A single histidine, set in a loop, was the only aromatic residue in a site otherwise made of aliphatic, polar and charged residues on a helix, strands and loops. The site belonged to a DUF167 domain-containing protein from a Candidatus Woesearchaeota archaeon.

The target sequence: MSTTLDIKSHIHNNLLNIKVVPHSSQNKIKIESGQIKVYLQAPPEKDKANLALLKFLNKECGLKAVIKSGLHSREKVLEIIN

The starting nanobody: QVQLAESGGGLVQAGGSLRLSCAASGRTSSLYYMGWFRQAPGKERDFVAGINWLFGIIYYADSVKGRFTITRDNYKNTLYLQMDSLKPEDTAVYYCKGYLFYEGLDYNSYVWGQGTLVTVSS

Modelled complex:
């Protein structure tokens, strides 16, 4: 949660590139090798992970997002709604 | 093809209310997310409220929270925006936007409605 400012600094042209890691022990965000990874407690099923992702980013980071690409991939491009 | 048609705009005094509608027609099963944006004269188009059609997640701009309510009618494929406690600052053309998905699961297409004018006078 302390990385909210860090994740927002990676938004370029309202786009945010992330990788989802489901079935984790806790919800958290890490920046590793220039890539934003979002760890989610949600099961690996794509629909459940996608819902958990959007809820987590909204509640914890204040971000409003739509999945622009990678709906069924762990590698996603999100469009940030302003 | 999906087409969006807004209605419900008009002139209202400050403190008043309006309800906007956005009716979706055509291949509406392609809609993933629908939202309202507004554009005041000389300004860029700003987000107002939106709903993720698949998951039911609702977003509001901070400036309208507690005054505006977004709802949907899945039966009619219609998005509504109830606007209460209107202020002169809410004066704008309000646009409905739909995000479409297609084969390959990538969203590269949007559809906009034509807009409906809301004027809030003192």

None of these nanobodies was made or assayed; their structures and binding outcomes were all computed. Residues were numbered sequentially along each chain, not by an antibody scheme. Each candidate was derived from, and compared with, the best design so far, called the parent sequence.

The first candidate carried Y59R in CDR2, and predicted binding was greatly reduced. The binder's Tyr59 had rested against target Asn58, Lys64 and Ile81 and hydrogen-bonded to the backbone of Ala65. Arginine probably fitted poorly beside a lysine, although the new complex could not be modelled reliably.

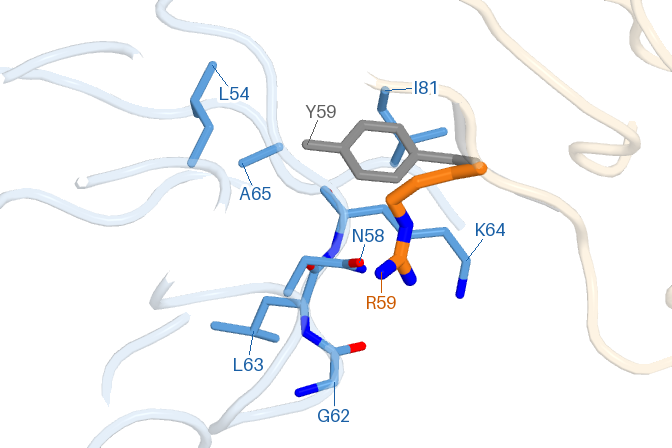
Y59R laid onto the parent's pose, with the old side chain gray, the new one orange and target residues, including Asn58, Lys64 and Ala65, blue. These views use one predicted model apiece and draw its polar contacts as dashes; the description keeps to bonds found in a majority of the models.

Y32W in CDR1, together with Y99F in CDR3, was expected to hurt badly. Both binder tyrosines had touched target Val66, and Tyr99 had bonded to target Glu79 through a hydroxyl that phenylalanine lacks. With no trustworthy structure, that loss could not be separated from the added bulk of tryptophan.

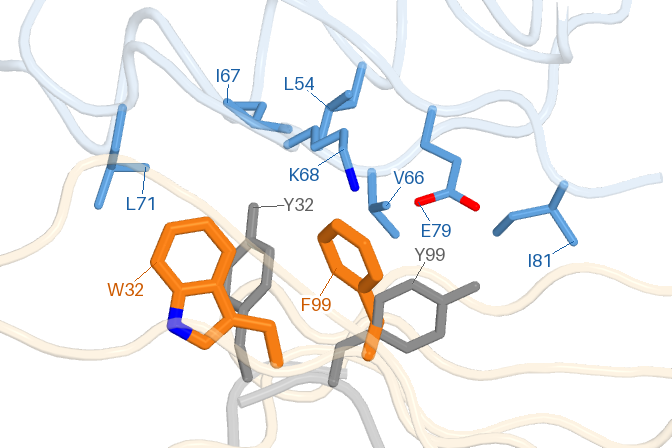
Y32W and Y99F near target Val66, Ile67 and Glu79.

D106W in CDR3 was inferior by the score. The binder's small, charged Asp106 had lain against target Ser69. A large indole may have been hard to accommodate there, but its position remained uncertain.

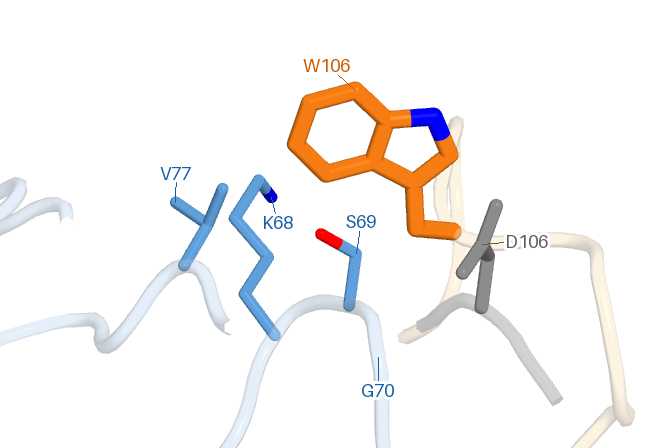
D106W laid onto the parent's pose, beside target Lys68, Ser69 and Gly70.

Combining F55Y in CDR2 with Y107P in CDR3 was predicted to destabilize the complex severely. The binder's Phe55 had covered Asp47, Asn50, Leu51 and Leu54 on the target helix, whereas its Tyr107 only grazed target Lys68. Proline can distort a loop, but no dependable model emerged, and neither change could be blamed alone.

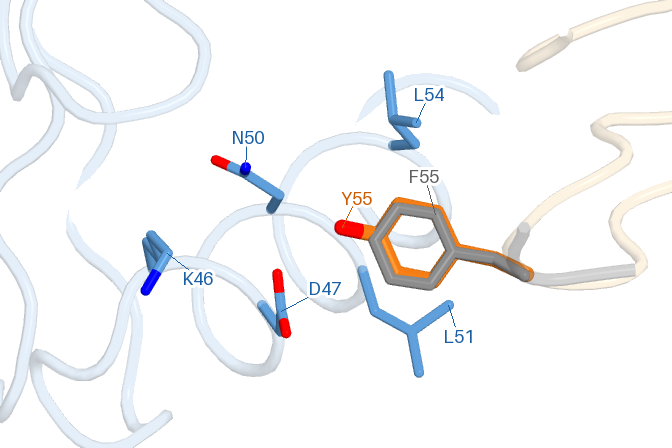
F55Y beside target Asp47, Asn50, Leu51 and Leu54.

With Y33F in CDR1, predicted binding was improved, and this candidate replaced the starting design as the parent sequence. Either ring lay against target Val66 and Ile81, so removing the hydroxyl plausibly suited a nonpolar patch. CDR3 also adjusted: binder Glu103 gained a hydrogen bond to target His72, and binder Asn108 bonded to target Lys68, partly backbone to backbone. Meanwhile, binder Asp106 and Tyr110 lost their respective packing with target Ser69 and bond to target Glu79.

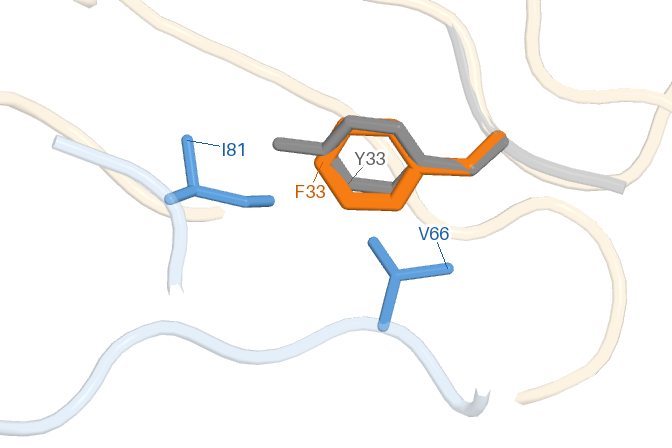
Y33F against target Val66 and Ile81.

The D106E candidate was expected to be a weaker binder. In the new parent sequence, Asp106 hydrogen-bonded to the backbone of target Gly70 and Leu71. Glutamate merely brushed that region, and bonds from binder Tyr99 and Glu103 to target Glu79 and His72 also vanished. Since the charge was the same, the extra methylene probably spoiled the geometry.

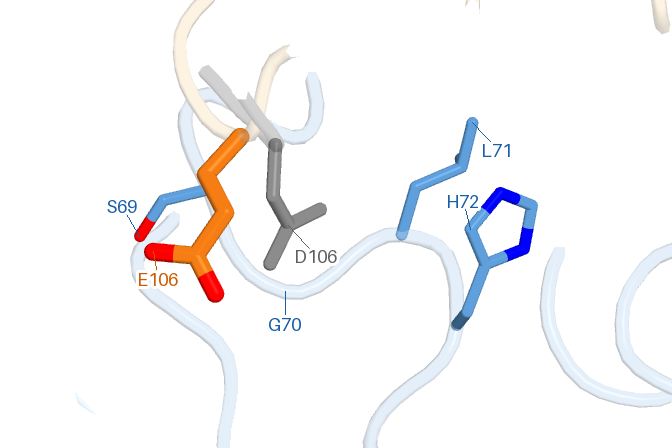
D106E beside target Ser69, Gly70, Leu71 and His72.

Pairing the reversion F33Y with F55W reduced predicted binding sharply. Binder residue 33 kept its contacts, while Trp55 retained those of phenylalanine, reached target Ile67 and bonded to the backbone of target Asp47. Binder Asn108 lost a bond to target Lys68, but the contacts did not readily explain so large a decline.

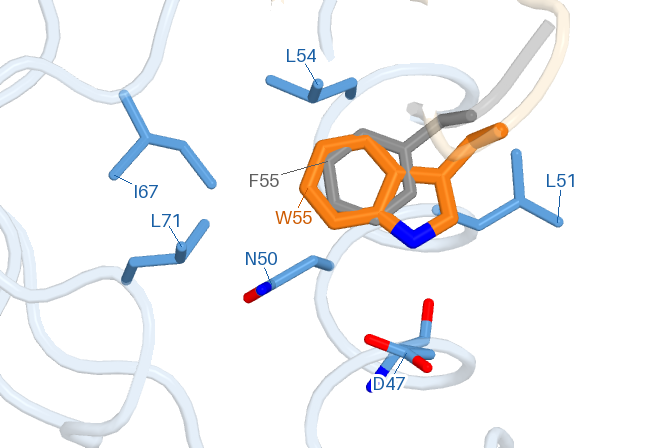
F55W among target Asp47, Asn50, Leu51, Leu54, Ile67 and Leu71.

L54R in CDR2 and F101Y in CDR3 were together predicted to stabilize the complex, and both entered the parent sequence. The binder's Leu54 had scarcely reached target Leu71, whereas Arg54 formed a salt bridge with target Asp47. Binder Tyr101 preserved the ring's contact with target Leu71 and added a hydrogen bond to its backbone. Each change supplied a polar interaction, and their separate contributions were unknown.

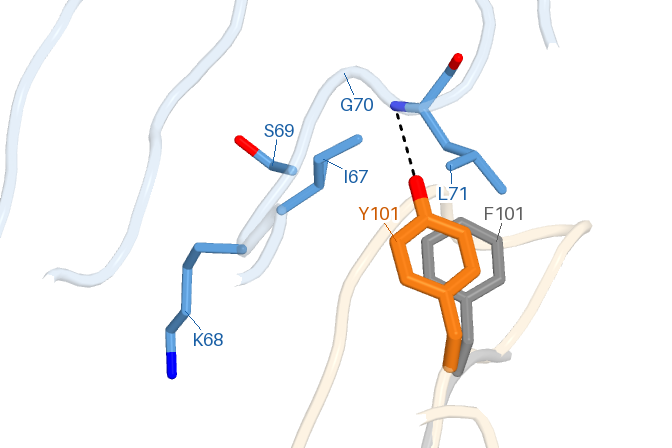
F101Y beside target Ile67, Gly70 and Leu71.

F33Y on its own was expected to hurt. The ring still met target Val66 and Ile81, and binder Tyr59 even gained contact with that isoleucine. The contacts thus offered no explanation, but both directions of the swap favored phenylalanine, consistent with a cost for placing a hydroxyl on a nonpolar surface.

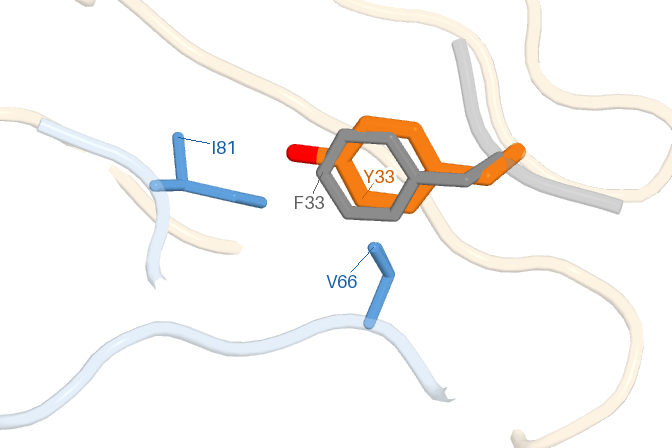
F33Y against target Val66 and Ile81.

F55Y alone was superior by the score and was carried forward. Binder Tyr55 gave up contact with target Leu71 but stayed on the helix, where it added hydrogen bonds to target Asp47 and Asn50. Here, unlike at binder position 33, a hydroxyl found partners. The earlier pairing with Y107P had therefore probably suffered from the proline, although the parent sequence had also changed since then.

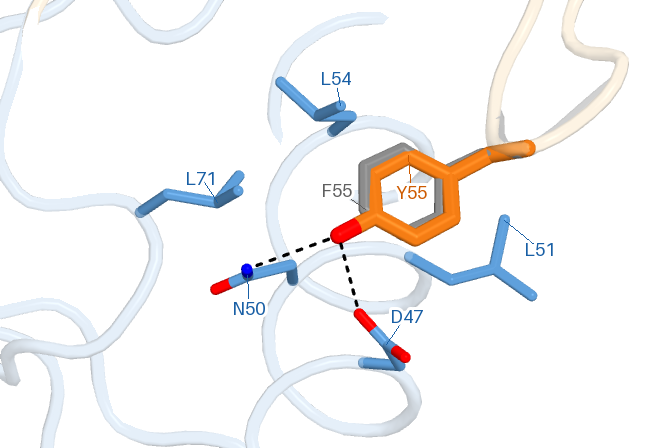
F55Y among target Asp47, Asn50, Leu51, Leu54 and Leu71.

Y107V left predicted binding essentially unchanged and was not retained. Binder Tyr107 had only skimmed target Lys68 and Ser69, and valine skimmed the lysine alone. Nearby effects may have cancelled: binder Asn108 lost bonds to the target backbone, while binder Asp106 and Tyr110 gained contacts with target Ser69 and Glu79, respectively.

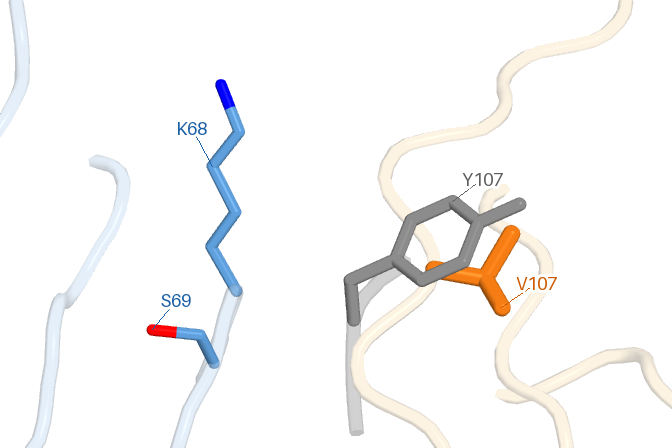
Y107V near target Lys68 and Ser69.

A candidate bearing R54M and N108W was expected to be a much weaker binder. Methionine forfeited the salt bridge to target Asp47 and found no lasting contact. Binder Asn108 had bonded to the backbone of target Ile67 and Lys68; tryptophan spread over these residues and Val66 but bonded only to Lys68. Binder Tyr55 and Asp106 also lost bonds, to target Asp47 and Gly70. New contacts from binder Tyr59 and Tyr110 apparently could not compensate, and neither change was examined alone.

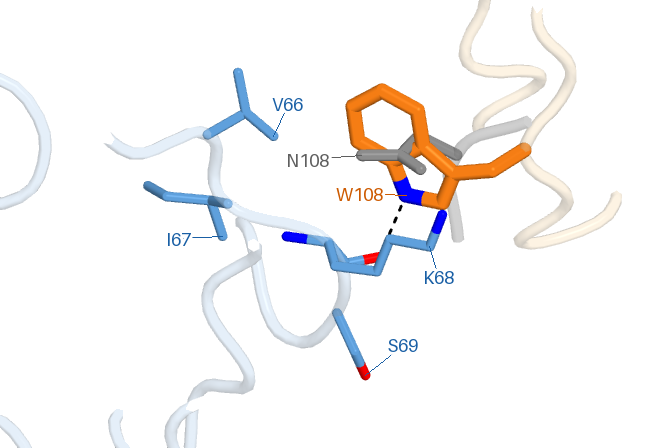
N108W along target Val66, Ile67, Lys68 and Ser69.

After Y101N, predicted binding was reduced. The binder's Tyr101 had lain against target Ile67 and Leu71 while bonding to the backbone of Gly70 and Leu71. Asparagine, though polar, seemed too short for either role and hardly reached the leucine. Bonds from binder Tyr32 and Glu103 to target Ile67 and His72 disappeared as well.

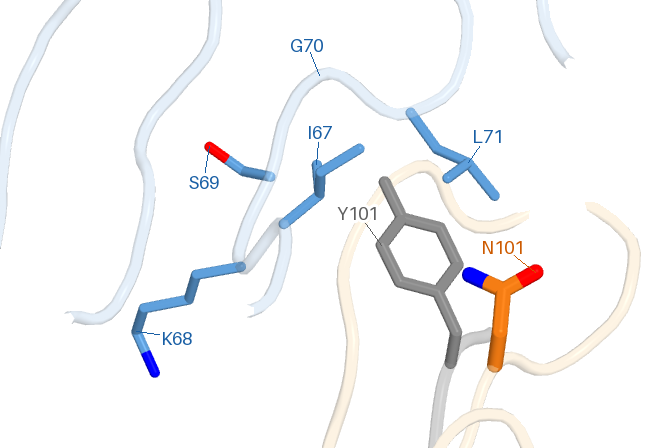
Y101N beside target Ile67, Gly70 and Leu71.

I57S in CDR2 was far inferior by the score. Binder Ile57 had nestled against Leu51, Leu54 and Lys55 of the target helix, whereas serine made only a glancing contact with Leu51. The loss of hydrophobic packing was the likely cause, and binder Tyr59 also lost its bond to target Ala65.

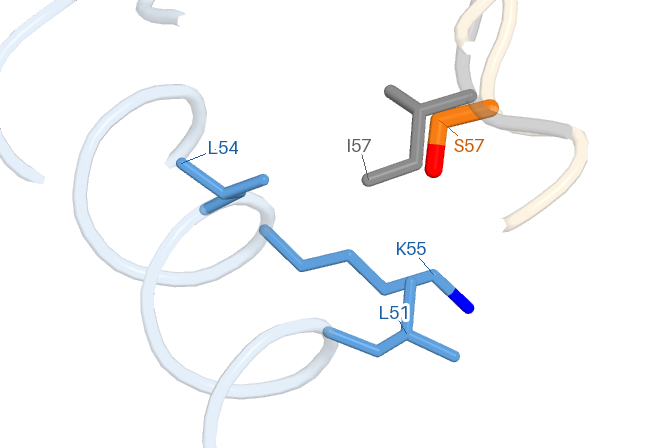
I57S facing target Leu51, Leu54 and Lys55.

Y107R was expected neither to help nor to hurt appreciably, so the parent sequence stood. Arginine, like tyrosine, stayed at the fringe of target Lys68 and Ser69, and added contacts elsewhere in CDR3 brought no clear benefit. Aromatic, branched and charged side chains had now ranked alike here, suggesting a peripheral position.

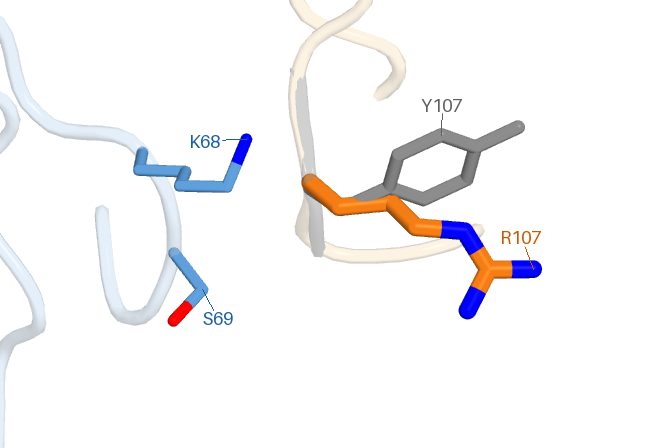
Y107R near target Lys68 and Ser69.

The change Y59D was predicted to destabilize the complex greatly, and the binder could not be placed with confidence. Its Tyr59 had contacted target Asn58 and Lys64 and bonded to the Ala65 backbone. Since both charges had now fared poorly, loss of the ring and its hydroxyl was a better explanation than charge repulsion alone.

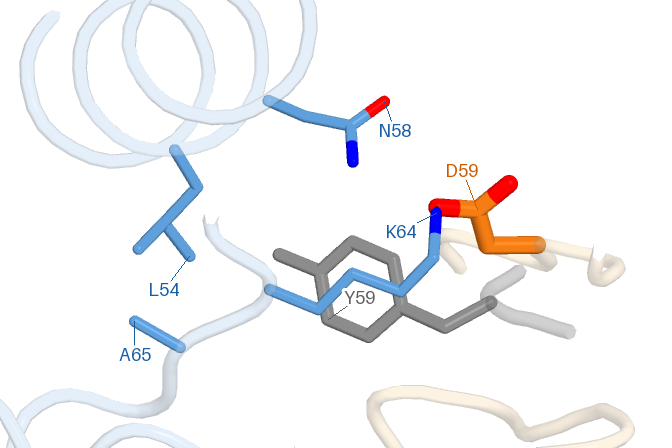
Y59D near target Asn58, Lys64 and Ala65.

With Y55R, predicted binding was much reduced. Arginine might in principle have paired with target Asp47, but no reliable arrangement emerged. It probably could not replace a ring that covered target Leu51 and Leu54 while presenting a hydroxyl to Asp47 and Asn50.

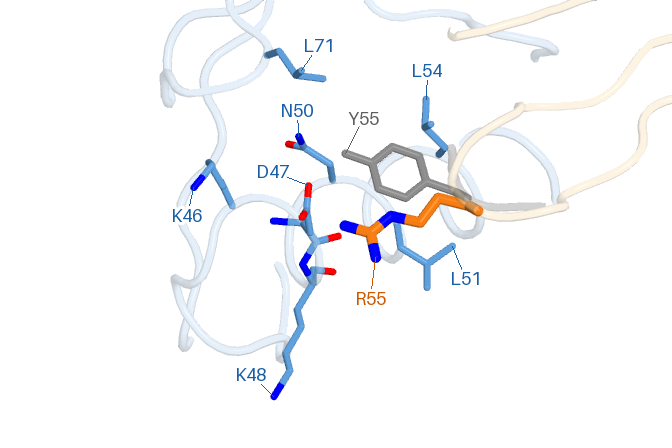
Y55R laid onto the parent's pose, beside target Asp47, Asn50, Leu51 and Leu54.

D106Q with Y110E, both in CDR3, was expected to hurt considerably. Glutamine lost the aspartate's bonds to the backbone of target Gly70 and Leu71. Binder Tyr110 had been only marginally in contact with target Lys68 and Glu79, and glutamate just brushed the lysine. The lost bonds echoed D106E, though a new negative charge near target Glu79 may also have contributed.

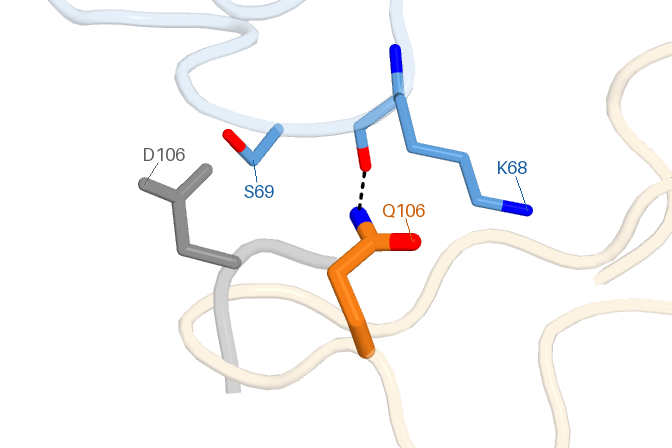
D106Q near target Lys68 and Ser69, with the parent laid onto the new pose.

The best design overall therefore carried Y33F, L54R, F55Y and F101Y. It was far superior to the start by the score, and its interface was predicted with confidence.

Its sequence: QVQLAESGGGLVQAGGSLRLSCAASGRTSSLYFMGWFRQAPGKERDFVAGINWRYGIIYYADSVKGRFTITRDNYKNTLYLQMDSLKPEDTAVYYCKGYLYYEGLDYNSYVWGQGTLVTVSS

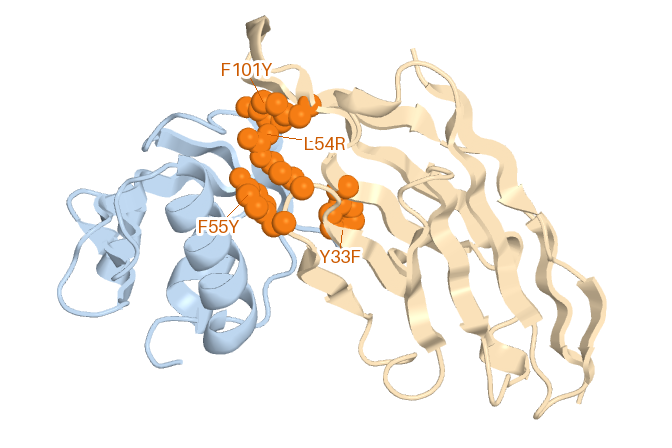
The whole final complex, with the target pale blue, the binder pale orange and the side chains from Y33F, L54R, F55Y and F101Y as orange spheres.

Taken together, the predictions favored a binder that covered the target's nonpolar patches and placed polar groups where partners were available. Against the target helix, this meant tyrosine at binder position 55 and hydrophobic isoleucine at 57, with arginine at 54 paired to target Asp47, although its own contribution was never isolated. Against target Val66 and Ile81, it meant phenylalanine rather than tyrosine at binder position 33. The target's exposed backbone was best met by binder tyrosines at 59 and 101 and a short aspartate at 106, with less direct evidence for Asn108 and Tyr32.

Binder position 107 tolerated varied side chains, with proline suspect. The predictions disfavored replacing the rings at 55, 59 or 101 with charged or small polar residues, shrinking residue 57 to serine and enlarging residue 106. No candidate that introduced tryptophan was favored, even where it touched more of the target.